# Reading the interface of a minibinder for a WYL domain-containing protein

The starting design is a 90-residue, three-helix minibinder that rests mainly through helices 1 and 3 against its target, a WYL domain-containing protein from Anaerostipes (possibly a single domain of it).

Target sequence: MRIAGKAEADFQDYFRQNAVRLRAVFEKEAKYRLVEEYGVGCYTEDKQGRLIFEWDFVNYDNMKQWVLSFGSQAMVMEPKCLADDLVSELKKNLNRYTGT

Starting design: GLAEVAREEKAGFKAYNFAMEFAQMSGDREAIIRAKRFMLRIVERAYRVIRRYYFRRRRRGEATDEDRLMYEVMRRLLARAERAVEEALA

Predicted structure:
């Protein structure tokens, strides 16, 4: 795929300036959803067979909602602000079901 | 082999993500169509390799459930990519 020179260079700068690198670990059961959404090879495996996923997102809210959609199958390593957001969200959700 | 396909597919999906973000921001319908056709080509390539790998192992009685599930996922991904191009041309 090729995009015109100056417009492409300007957009590359925009993408670089706005993208956030997600680094997350997924349980192996998420493999086929990841492949279907991001293609074969979107992850590497650690020693425990978990799936290491790194991808640049330009929309933080979409990234957050996407990660949440995996439930307990996903754990965010970076960025820390997203990990903290998820902890806060999950605590609120837990409290709604436990009555605390 | 499969490792090479995995590297090429990752690079292709990254290139596609970049191309679609640009095309949508610019509102260029031709760029959208080109990006979706590009995605179809990279998915078709990966599908053919994974299909060949799976059916070879199946003939030898060596295919695993993981081999079969990966093949089935790639079939669905191919169908989705084909549909995306058809819809963009409509």
């Amino acid at each position: 795929m090729r995009i015109a020179g100056k417009a492409e260079a300007d957009f590359q700068d925009y993408f670089r300036q706005n993208a956030v690198r997600l680094r997350a670990v997924f349980e192996k059961e998420a493999k086929y959803r990841l492949v279907e959404e991001y293609g074969v090879g979107c992850y590497t495996e650690d020693k425990q067979g978990r799936l290491i996923f790194e991808w640049d997102f330009v929309n933080y809210d979409n990234m957050k909602q996407w990660v949440l959609s995996f439930g307990s199958q996903a754990m965010v390593m970076e960025p820390k602000c997203l990990a903290d957001d998820l902890v806060s969200e999950l605590k609120k959700n837990l409290n709604r079901y436990t009555g605390t | 082999g499969l490792a090479e396909v995995a590297r090429e597919e990752k690079a292709g999906f990254k290139a596609y993500n970049f191309a679609m973000e640009f095309a949508q921001m610019s509102g260029d319908r031709e760029a959208i169509i080109r990006a979706k056709r590009f995605m179809l080509r990279i998915v078709e390539r990966a599908y053919r390799v994974i299909r060949r790998y799976y059916f070879r192992r199946r003939r030898r009685g060596e295919a695993t459930d993981e081999d079969r599930l990966m093949y089935e996922v790639m079939r669905r991904l191919l169908a989705r990519a084909e549909r995306a191009v058809e819809e963009a041309l409509a």

Binder helix 1 runs from the target's G39–G41 loop, past target W55, to an aromatic patch around target F11 and F15. Helix 3 lies along target Y32, V35 and E36, while helix 2 reaches target M1 and V40.

All structures and outcomes here are computed, not measured: each mutation's effect is inferred from how a structure predictor rates the interface. Each candidate is made from the baseline, the best design so far, and compared with it.

## 1. E9L and F18L

On helix 1, E9 meets target G39 and V40, and F18 nestles among target E8, F11, Q12 and F15. What happens when both become leucine?

Prediction: The modelled interface deteriorates sharply, and the binder has no reliable placement. Leucine may fill the aromatic patch less well than a phenyl ring, though losing the acid at position 9 could also matter.

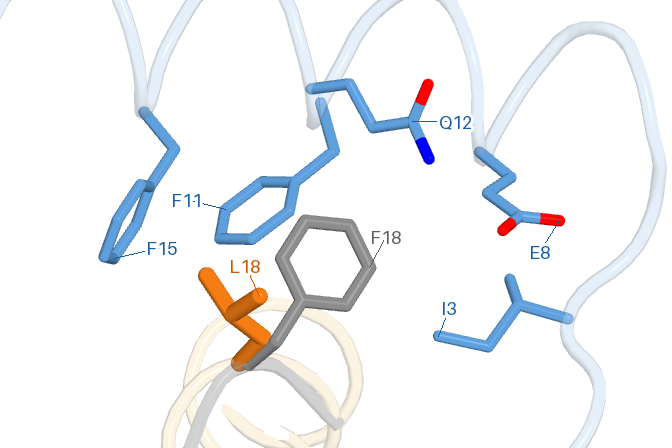
F18L overlaid on the baseline pose near target F11, Q12 and F15, with the old side chain gray, the new one orange and target residues blue. Dashes in these pictures mark polar contacts in a single prediction; the description keeps to bonds found in a majority of the models.

## 2. K10H and F38V

K10 on helix 1 touches target G41, and F38 on helix 2 touches target M1. How do histidine and valine compare?

Prediction: They bring a large predicted loss and an uncertain pose. Both have less reach, and valine may leave a gap between the binder's helices, but their effects cannot be separated.

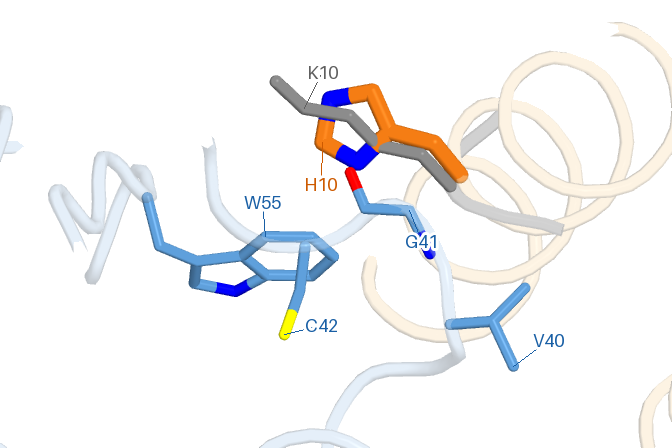
K10H beside target V40, G41, C42 and W55.

## 3. I50T, L69K, V73P and R80Y

I50 on helix 2 contacts target V40. On helix 3, L69 meets target Y32, V73 meets target Y32, V35 and E36, and R80 forms a salt bridge and a backbone hydrogen bond with target E36. What follows from replacing all four?

Prediction: The predicted loss is large, with no dependable pose. Proline lacks the amide hydrogen that a helix needs, making V73P a suspect, although the candidate also gives up hydrophobic surface and a charge pair.

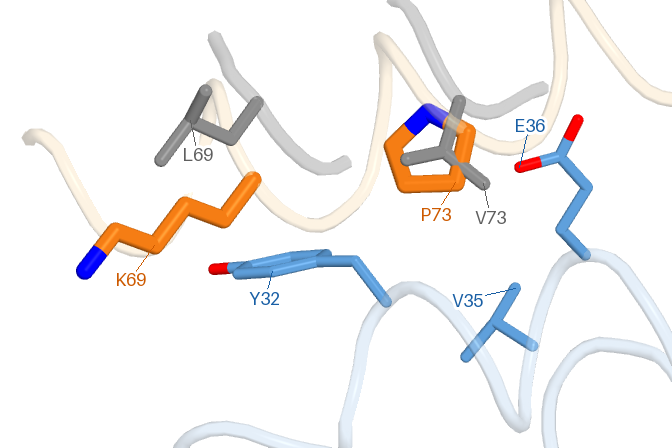
V73P and L69K overlaid on the baseline pose, with target Y32, V35 and E36.

## 4. F22Y and L69Y

F22 on helix 1 sits against target I3, A7 and F11, while L69 on helix 3 leans on target Y32. What does tyrosine do at these sites?

Prediction: The modelled interface deteriorates greatly, leaving the new contacts unclear. A hydroxyl at position 22 may be costly among nonpolar neighbours, or the ring at 69 may crowd target Y32.

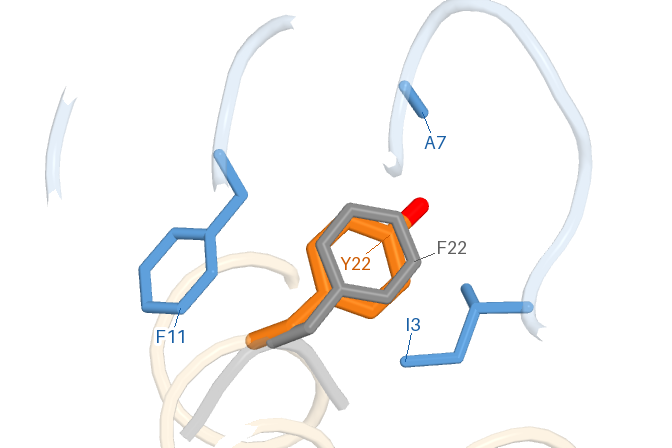
F22Y with target I3, A7 and F11.

## 5. E66L and V73A

On helix 3, E66 grazes target K31 and Y32, and V73 rests on target Y32, V35 and E36. How do leucine and alanine fare?

Prediction: A large predicted loss results, and the binder's position is unresolved. Removing a negative charge near target K31 is a plausible cause; this pair says little about alanine alone.

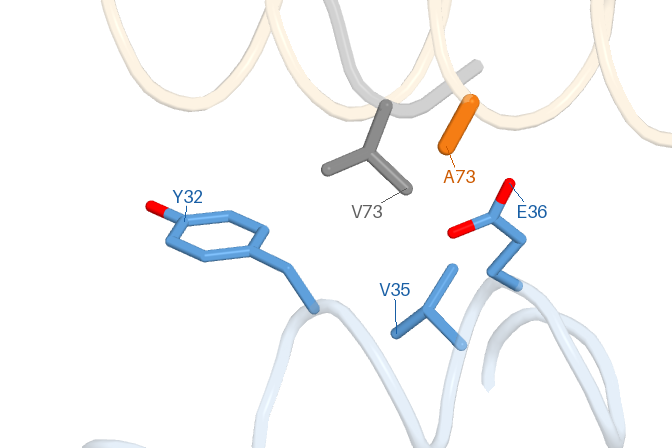
V73A facing target Y32, V35 and E36.

## 6. R34E and M74R

R34 on helix 2 contacts target M1, and M74 on helix 3 just brushes target V35 and V40. What comes of reversing one charge and adding another?

Prediction: The modelled interface deteriorates. E34 only skims target M1 and R2. R74 reaches target V40 and binder L77 meets target E36, but binder E9 loses target V40. The new contacts may not repay those weakened.

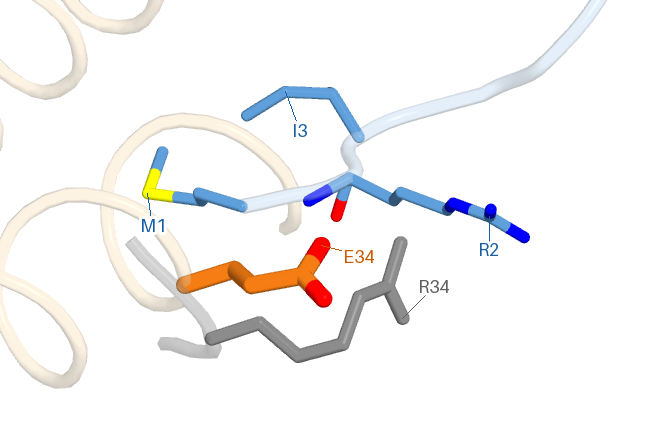
R34E near target M1, R2 and I3.

## 7. K14F, F18G, R34V and A35W

On helix 1, K14 lies against target W55 and F18 occupies the aromatic patch. On helix 2, R34 touches target M1, as A35 does faintly. What is the effect of redistributing this bulk?

Prediction: The predicted loss is severe, and no trustworthy pose emerges. Glycine removes the ring and tends to destabilize helices, so F18G is a likely contributor.

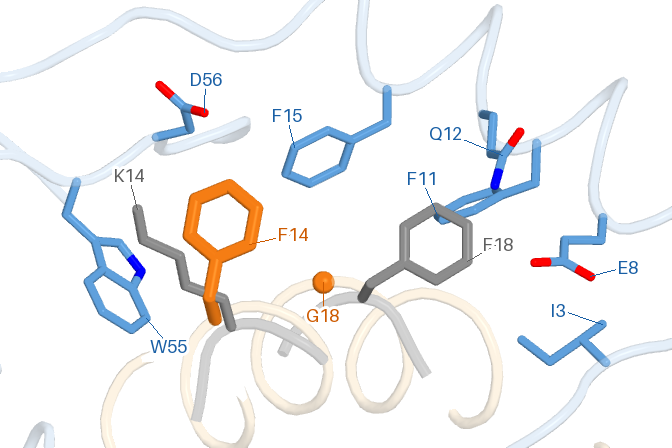
F18G and K14F overlaid on the baseline pose, with target F11, F15 and W55.

## 8. A6L, F22Y, F38Y and V73G

These mutations span all three helices. A6 meets target V40; F22, target I3, A7 and F11; F38, target M1; and V73, target Y32, V35 and E36. How does the interface respond?

Prediction: It deteriorates markedly in the model, with no settled placement. F22Y again accompanies a loss, but crowding at position 6 or a helix loosened by glycine could equally be responsible.

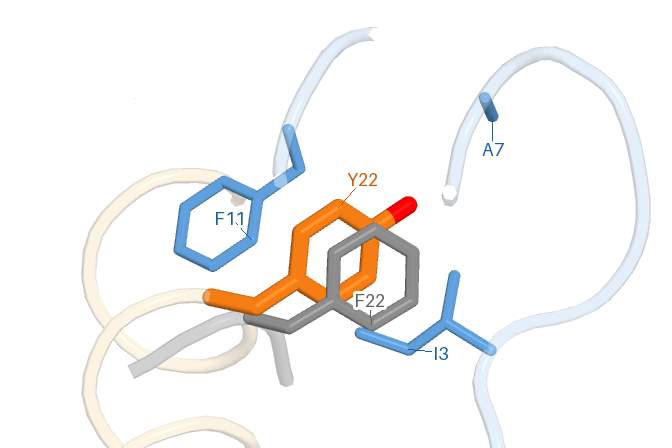
F22Y beside target I3, A7 and F11.

## 9. K10L, M25R, L69F and M70Y

On helix 1, K10 touches target G41 and M25 touches target F11. On helix 3, L69 and M70 share target Y32, with M70 also reaching target V35. What do these replacements bring?

Prediction: They produce a large predicted loss and an unreliable pose. Two rigid rings may fit poorly around target Y32, and arginine puts a charge beside target F11. The starting design remains the baseline.

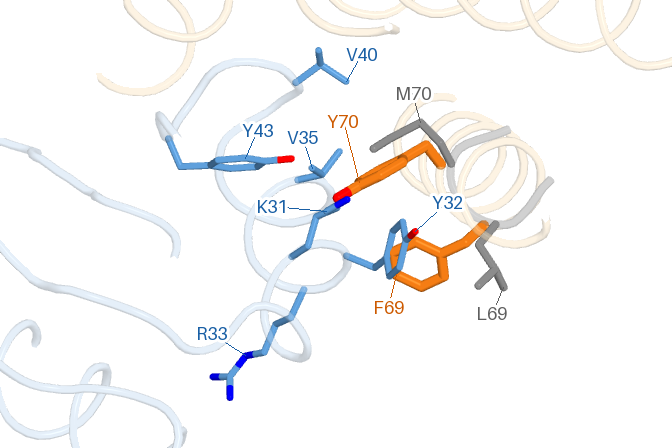
M70Y and L69F overlaid on the baseline pose, with target K31, Y32 and V35.

## 10. V5I and L77R

V5 on helix 1 has no consistent target contact, and L77 on helix 3 only grazes target V35 and E36. What happens with larger side chains?

Prediction: The modelled interface improves. R77 lies against target E36 and G39 and hydrogen-bonds to the backbone of target E36 and E37, while I5 just brushes target V40. Binder N17 gains target W55, though binder R80 loses its salt bridge. Arginine probably suits the exposed carbonyls at the end of this target helix. Both mutations enter the baseline.

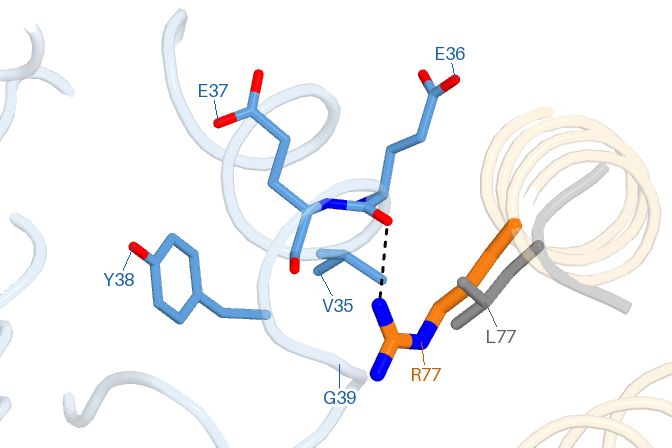
L77R with target E36, E37 and G39.

## 11. E21L and E66D

E21 on helix 1 contacts target F11 and V58, and E66 on helix 3 now forms a salt bridge with target K31. What if one acid turns nonpolar and the other shortens?

Prediction: The result is a predicted gain. L21 adds target F15 to its contacts, and D66 keeps the salt bridge while touching and hydrogen-bonding to target Y32. Binder R80 regains its bridge to target E36. Leucine plausibly suits the hydrophobic patch, and aspartate may position its charge better. Both are carried forward.

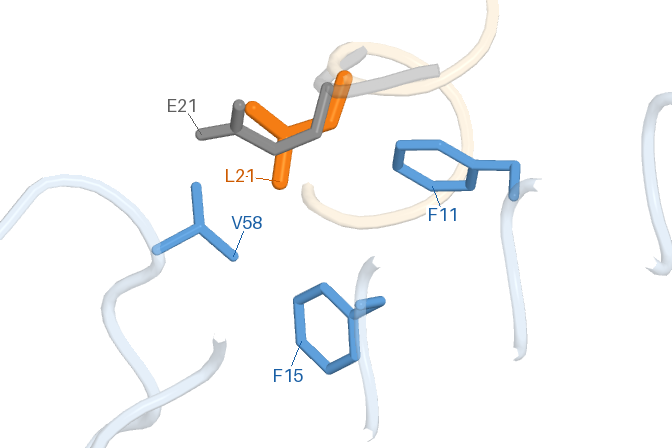
E21L among target F11, F15 and V58.

## 12. I5V and M70R

I5 on helix 1 now rests on target V40, and M70 on helix 3 spans target K31, Y32 and V35. How does restoring valine and introducing arginine turn out?

Prediction: The modelled interface deteriorates steeply. V5 hardly reaches target V40, and R70 keeps only target Y32. Arginine seems ill suited to a site between the target's positive K31 and nonpolar V35, though the reversion may contribute.

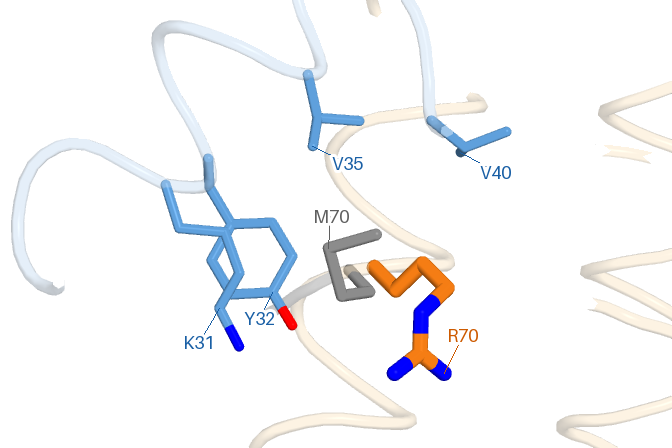
M70R near target K31, Y32 and V35.

## 13. E9D, F13Q, S26L and V73A

On helix 1, E9 contacts target G39 and V40, hydrogen-bonding to the latter's backbone; F13 meets target Y38 and W55; and S26 has no regular target partner. V73 on helix 3 touches target Y32, V35 and E36. What is the combined effect?

Prediction: The modelled interface improves. D9 and Q13 keep their predecessors' contacts, A73 retains target Y32 and V35, and binder M74 gains target V35. Alanine may let helix 3 settle closer, but other contacts disappear, including binder N17 with target W55, so the contacts do not clearly explain the gain. All four mutations join the baseline.

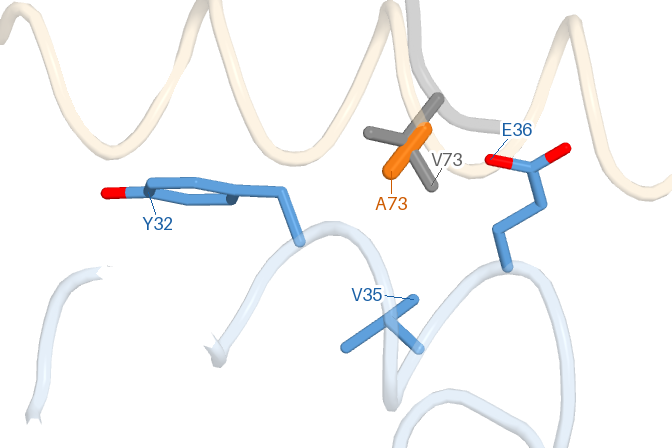
V73A beside target Y32, V35 and E36.

## 14. D9V, L21F, D66A and R76L

On helix 1, D9 hydrogen-bonds to the target V40 backbone, and L21 meets target F11 and V58. On helix 3, D66 pairs with target K31 and Y32, and R76 with target E36. How do four nonpolar replacements fare?

Prediction: A large predicted loss leaves the pose undetermined. The side chains at 9, 66 and 76 can no longer form hydrogen bonds or salt bridges, which probably help orient the binder.

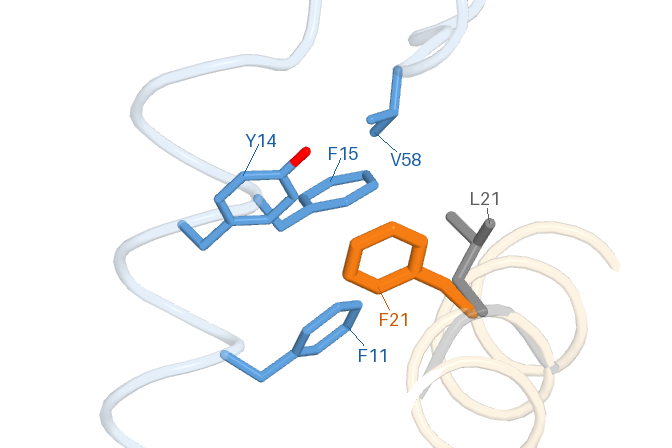
L21F overlaid on the baseline pose, with target F11, Y14, F15 and V58.

## 15. L21F, M70R, M74Y and R80M

L21 on helix 1 touches target F11 and V58. On helix 3, M70 covers target K31, Y32 and V35, M74 meets target V35, and R80 meets target E36. Where do these mutations lead?

Prediction: They lead to a predicted loss. F21 trades target F11 for target Y14 and F15, R70 shifts to target V40, and M80 makes only glancing contact. Y74 touches target G39 and hydrogen-bonds to the target V40 backbone as binder D9 loses both interactions, suggesting competition for the loop.

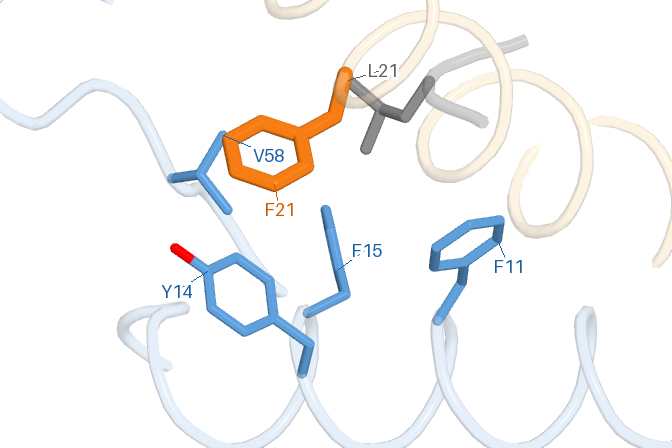
L21F among target F11, Y14, F15 and V58.

## 16. F18R and M70I

F18 on helix 1 contacts target F11, Q12 and F15, while M70 on helix 3 contacts target K31, Y32 and V35. What do arginine and isoleucine change?

Prediction: The modelled interface holds about level, and the baseline stays. R18 keeps only target F15, I70 lets go of target V35, and binder I50 loses target V40. These thinner contacts do not explain the tie; perhaps the rest of this baseline can hold the pose without the ring.

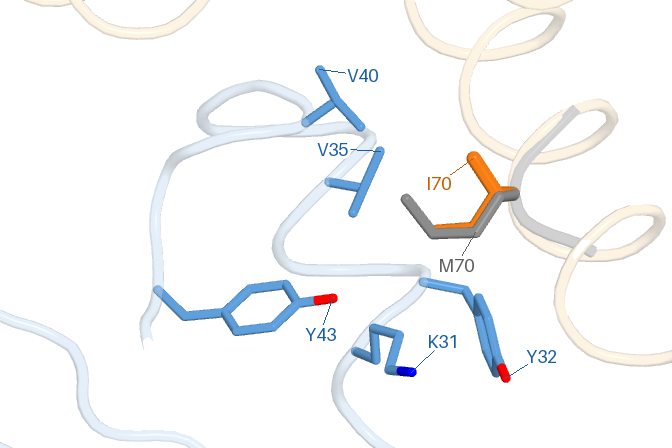
M70I with target K31, Y32 and V35.

## 17. D9E and R77L

D9 on helix 1 hydrogen-bonds to the backbone of target V40, and R77 on helix 3 to that of target E36. Both touch target G39. What happens when their starting residues return?

Prediction: The modelled interface deteriorates. E9 still touches the loop and L77 still meets target E36, but both hydrogen bonds vanish, and a new one from binder N17 to the target D56 backbone apparently does not compensate. Since E9 makes its bond in an earlier baseline, losing arginine seems the likelier cause.

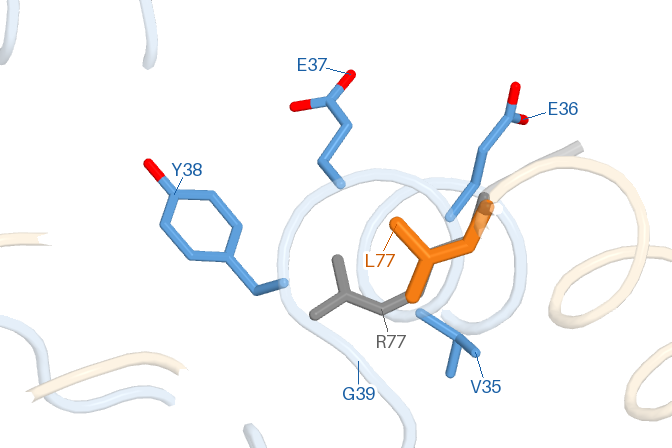
R77L near target E36, E37 and G39.

## 18. K10R, F18L, R76E and R77Y

On helix 1, K10 meets target G41 and W55, and F18 meets target F11, Q12 and F15. On helix 3, R76 forms a salt bridge with target E36, and R77 bonds to its backbone. How does this candidate compare?

Prediction: The predicted loss is large, with no credible placement. E76 probably repels target E36, and tyrosine may not reproduce arginine's hydrogen bonding, though the helix 1 mutations could share the blame.

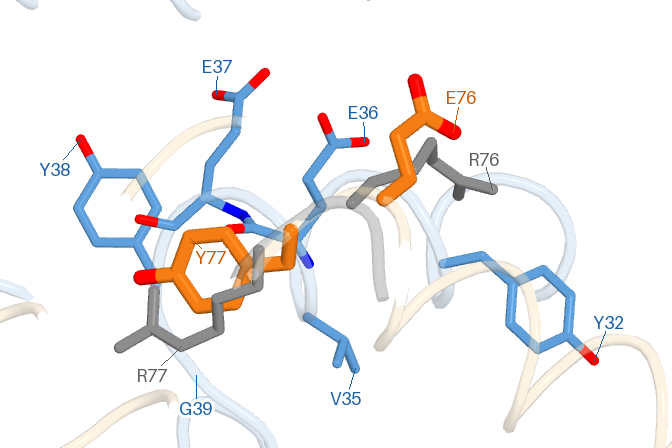
R77Y and R76E overlaid on the baseline pose, with target E36, E37 and G39.

## What the predictions favor

The best design is candidate 13, which carries V5I, E9D, F13Q, E21L, S26L, E66D, V73A and L77R. Its interface is confidently modelled and represents a large predicted gain over the start.

Final sequence: GLAEIAREDKAGQKAYNFAMLFAQMLGDREAIIRAKRFMLRIVERAYRVIRRYYFRRRRRGEATDDDRLMYEAMRRRLARAERAVEEALA

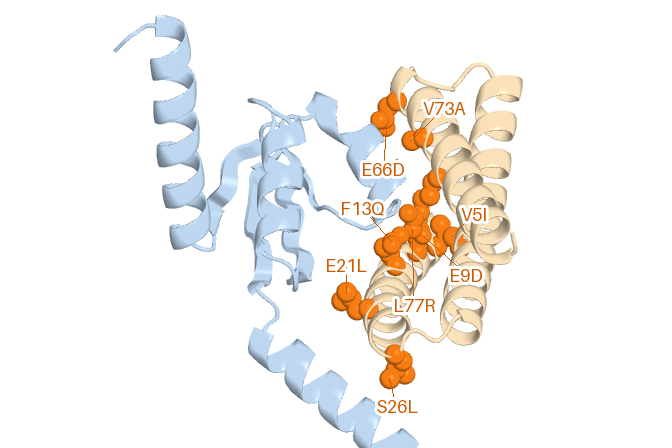
The final complex, with the target pale blue, the binder pale orange and side chains that differ from the start as orange spheres.

Because every candidate combines mutations, preferences at single positions remain inferences. On binder helix 1, the predictions favor a hydrophobic face of F18, L21, F22 and M25 around target F11, although arginine at 18 is tolerated alongside M70I. They also favor an acid at 9 that can hydrogen-bond to the target V40 backbone, with binder K10, Q13 and K14 lining target W55.

On binder helix 3, they favor aspartate at 66 for target K31 and Y32, nonaromatic hydrophobic residues at 69, 70, 73 and 74 over target Y32 and V35, and arginines at 76, 77 and 80 around target E36, with 77 reaching its backbone.

The changes to avoid are those that accompany predicted losses: proline or glycine within the contact helices, tyrosine at 22, phenylalanine at 21, aromatic rings at 69, arginine at 70, and removal of the charged side chains at 9, 66, 76 and 77.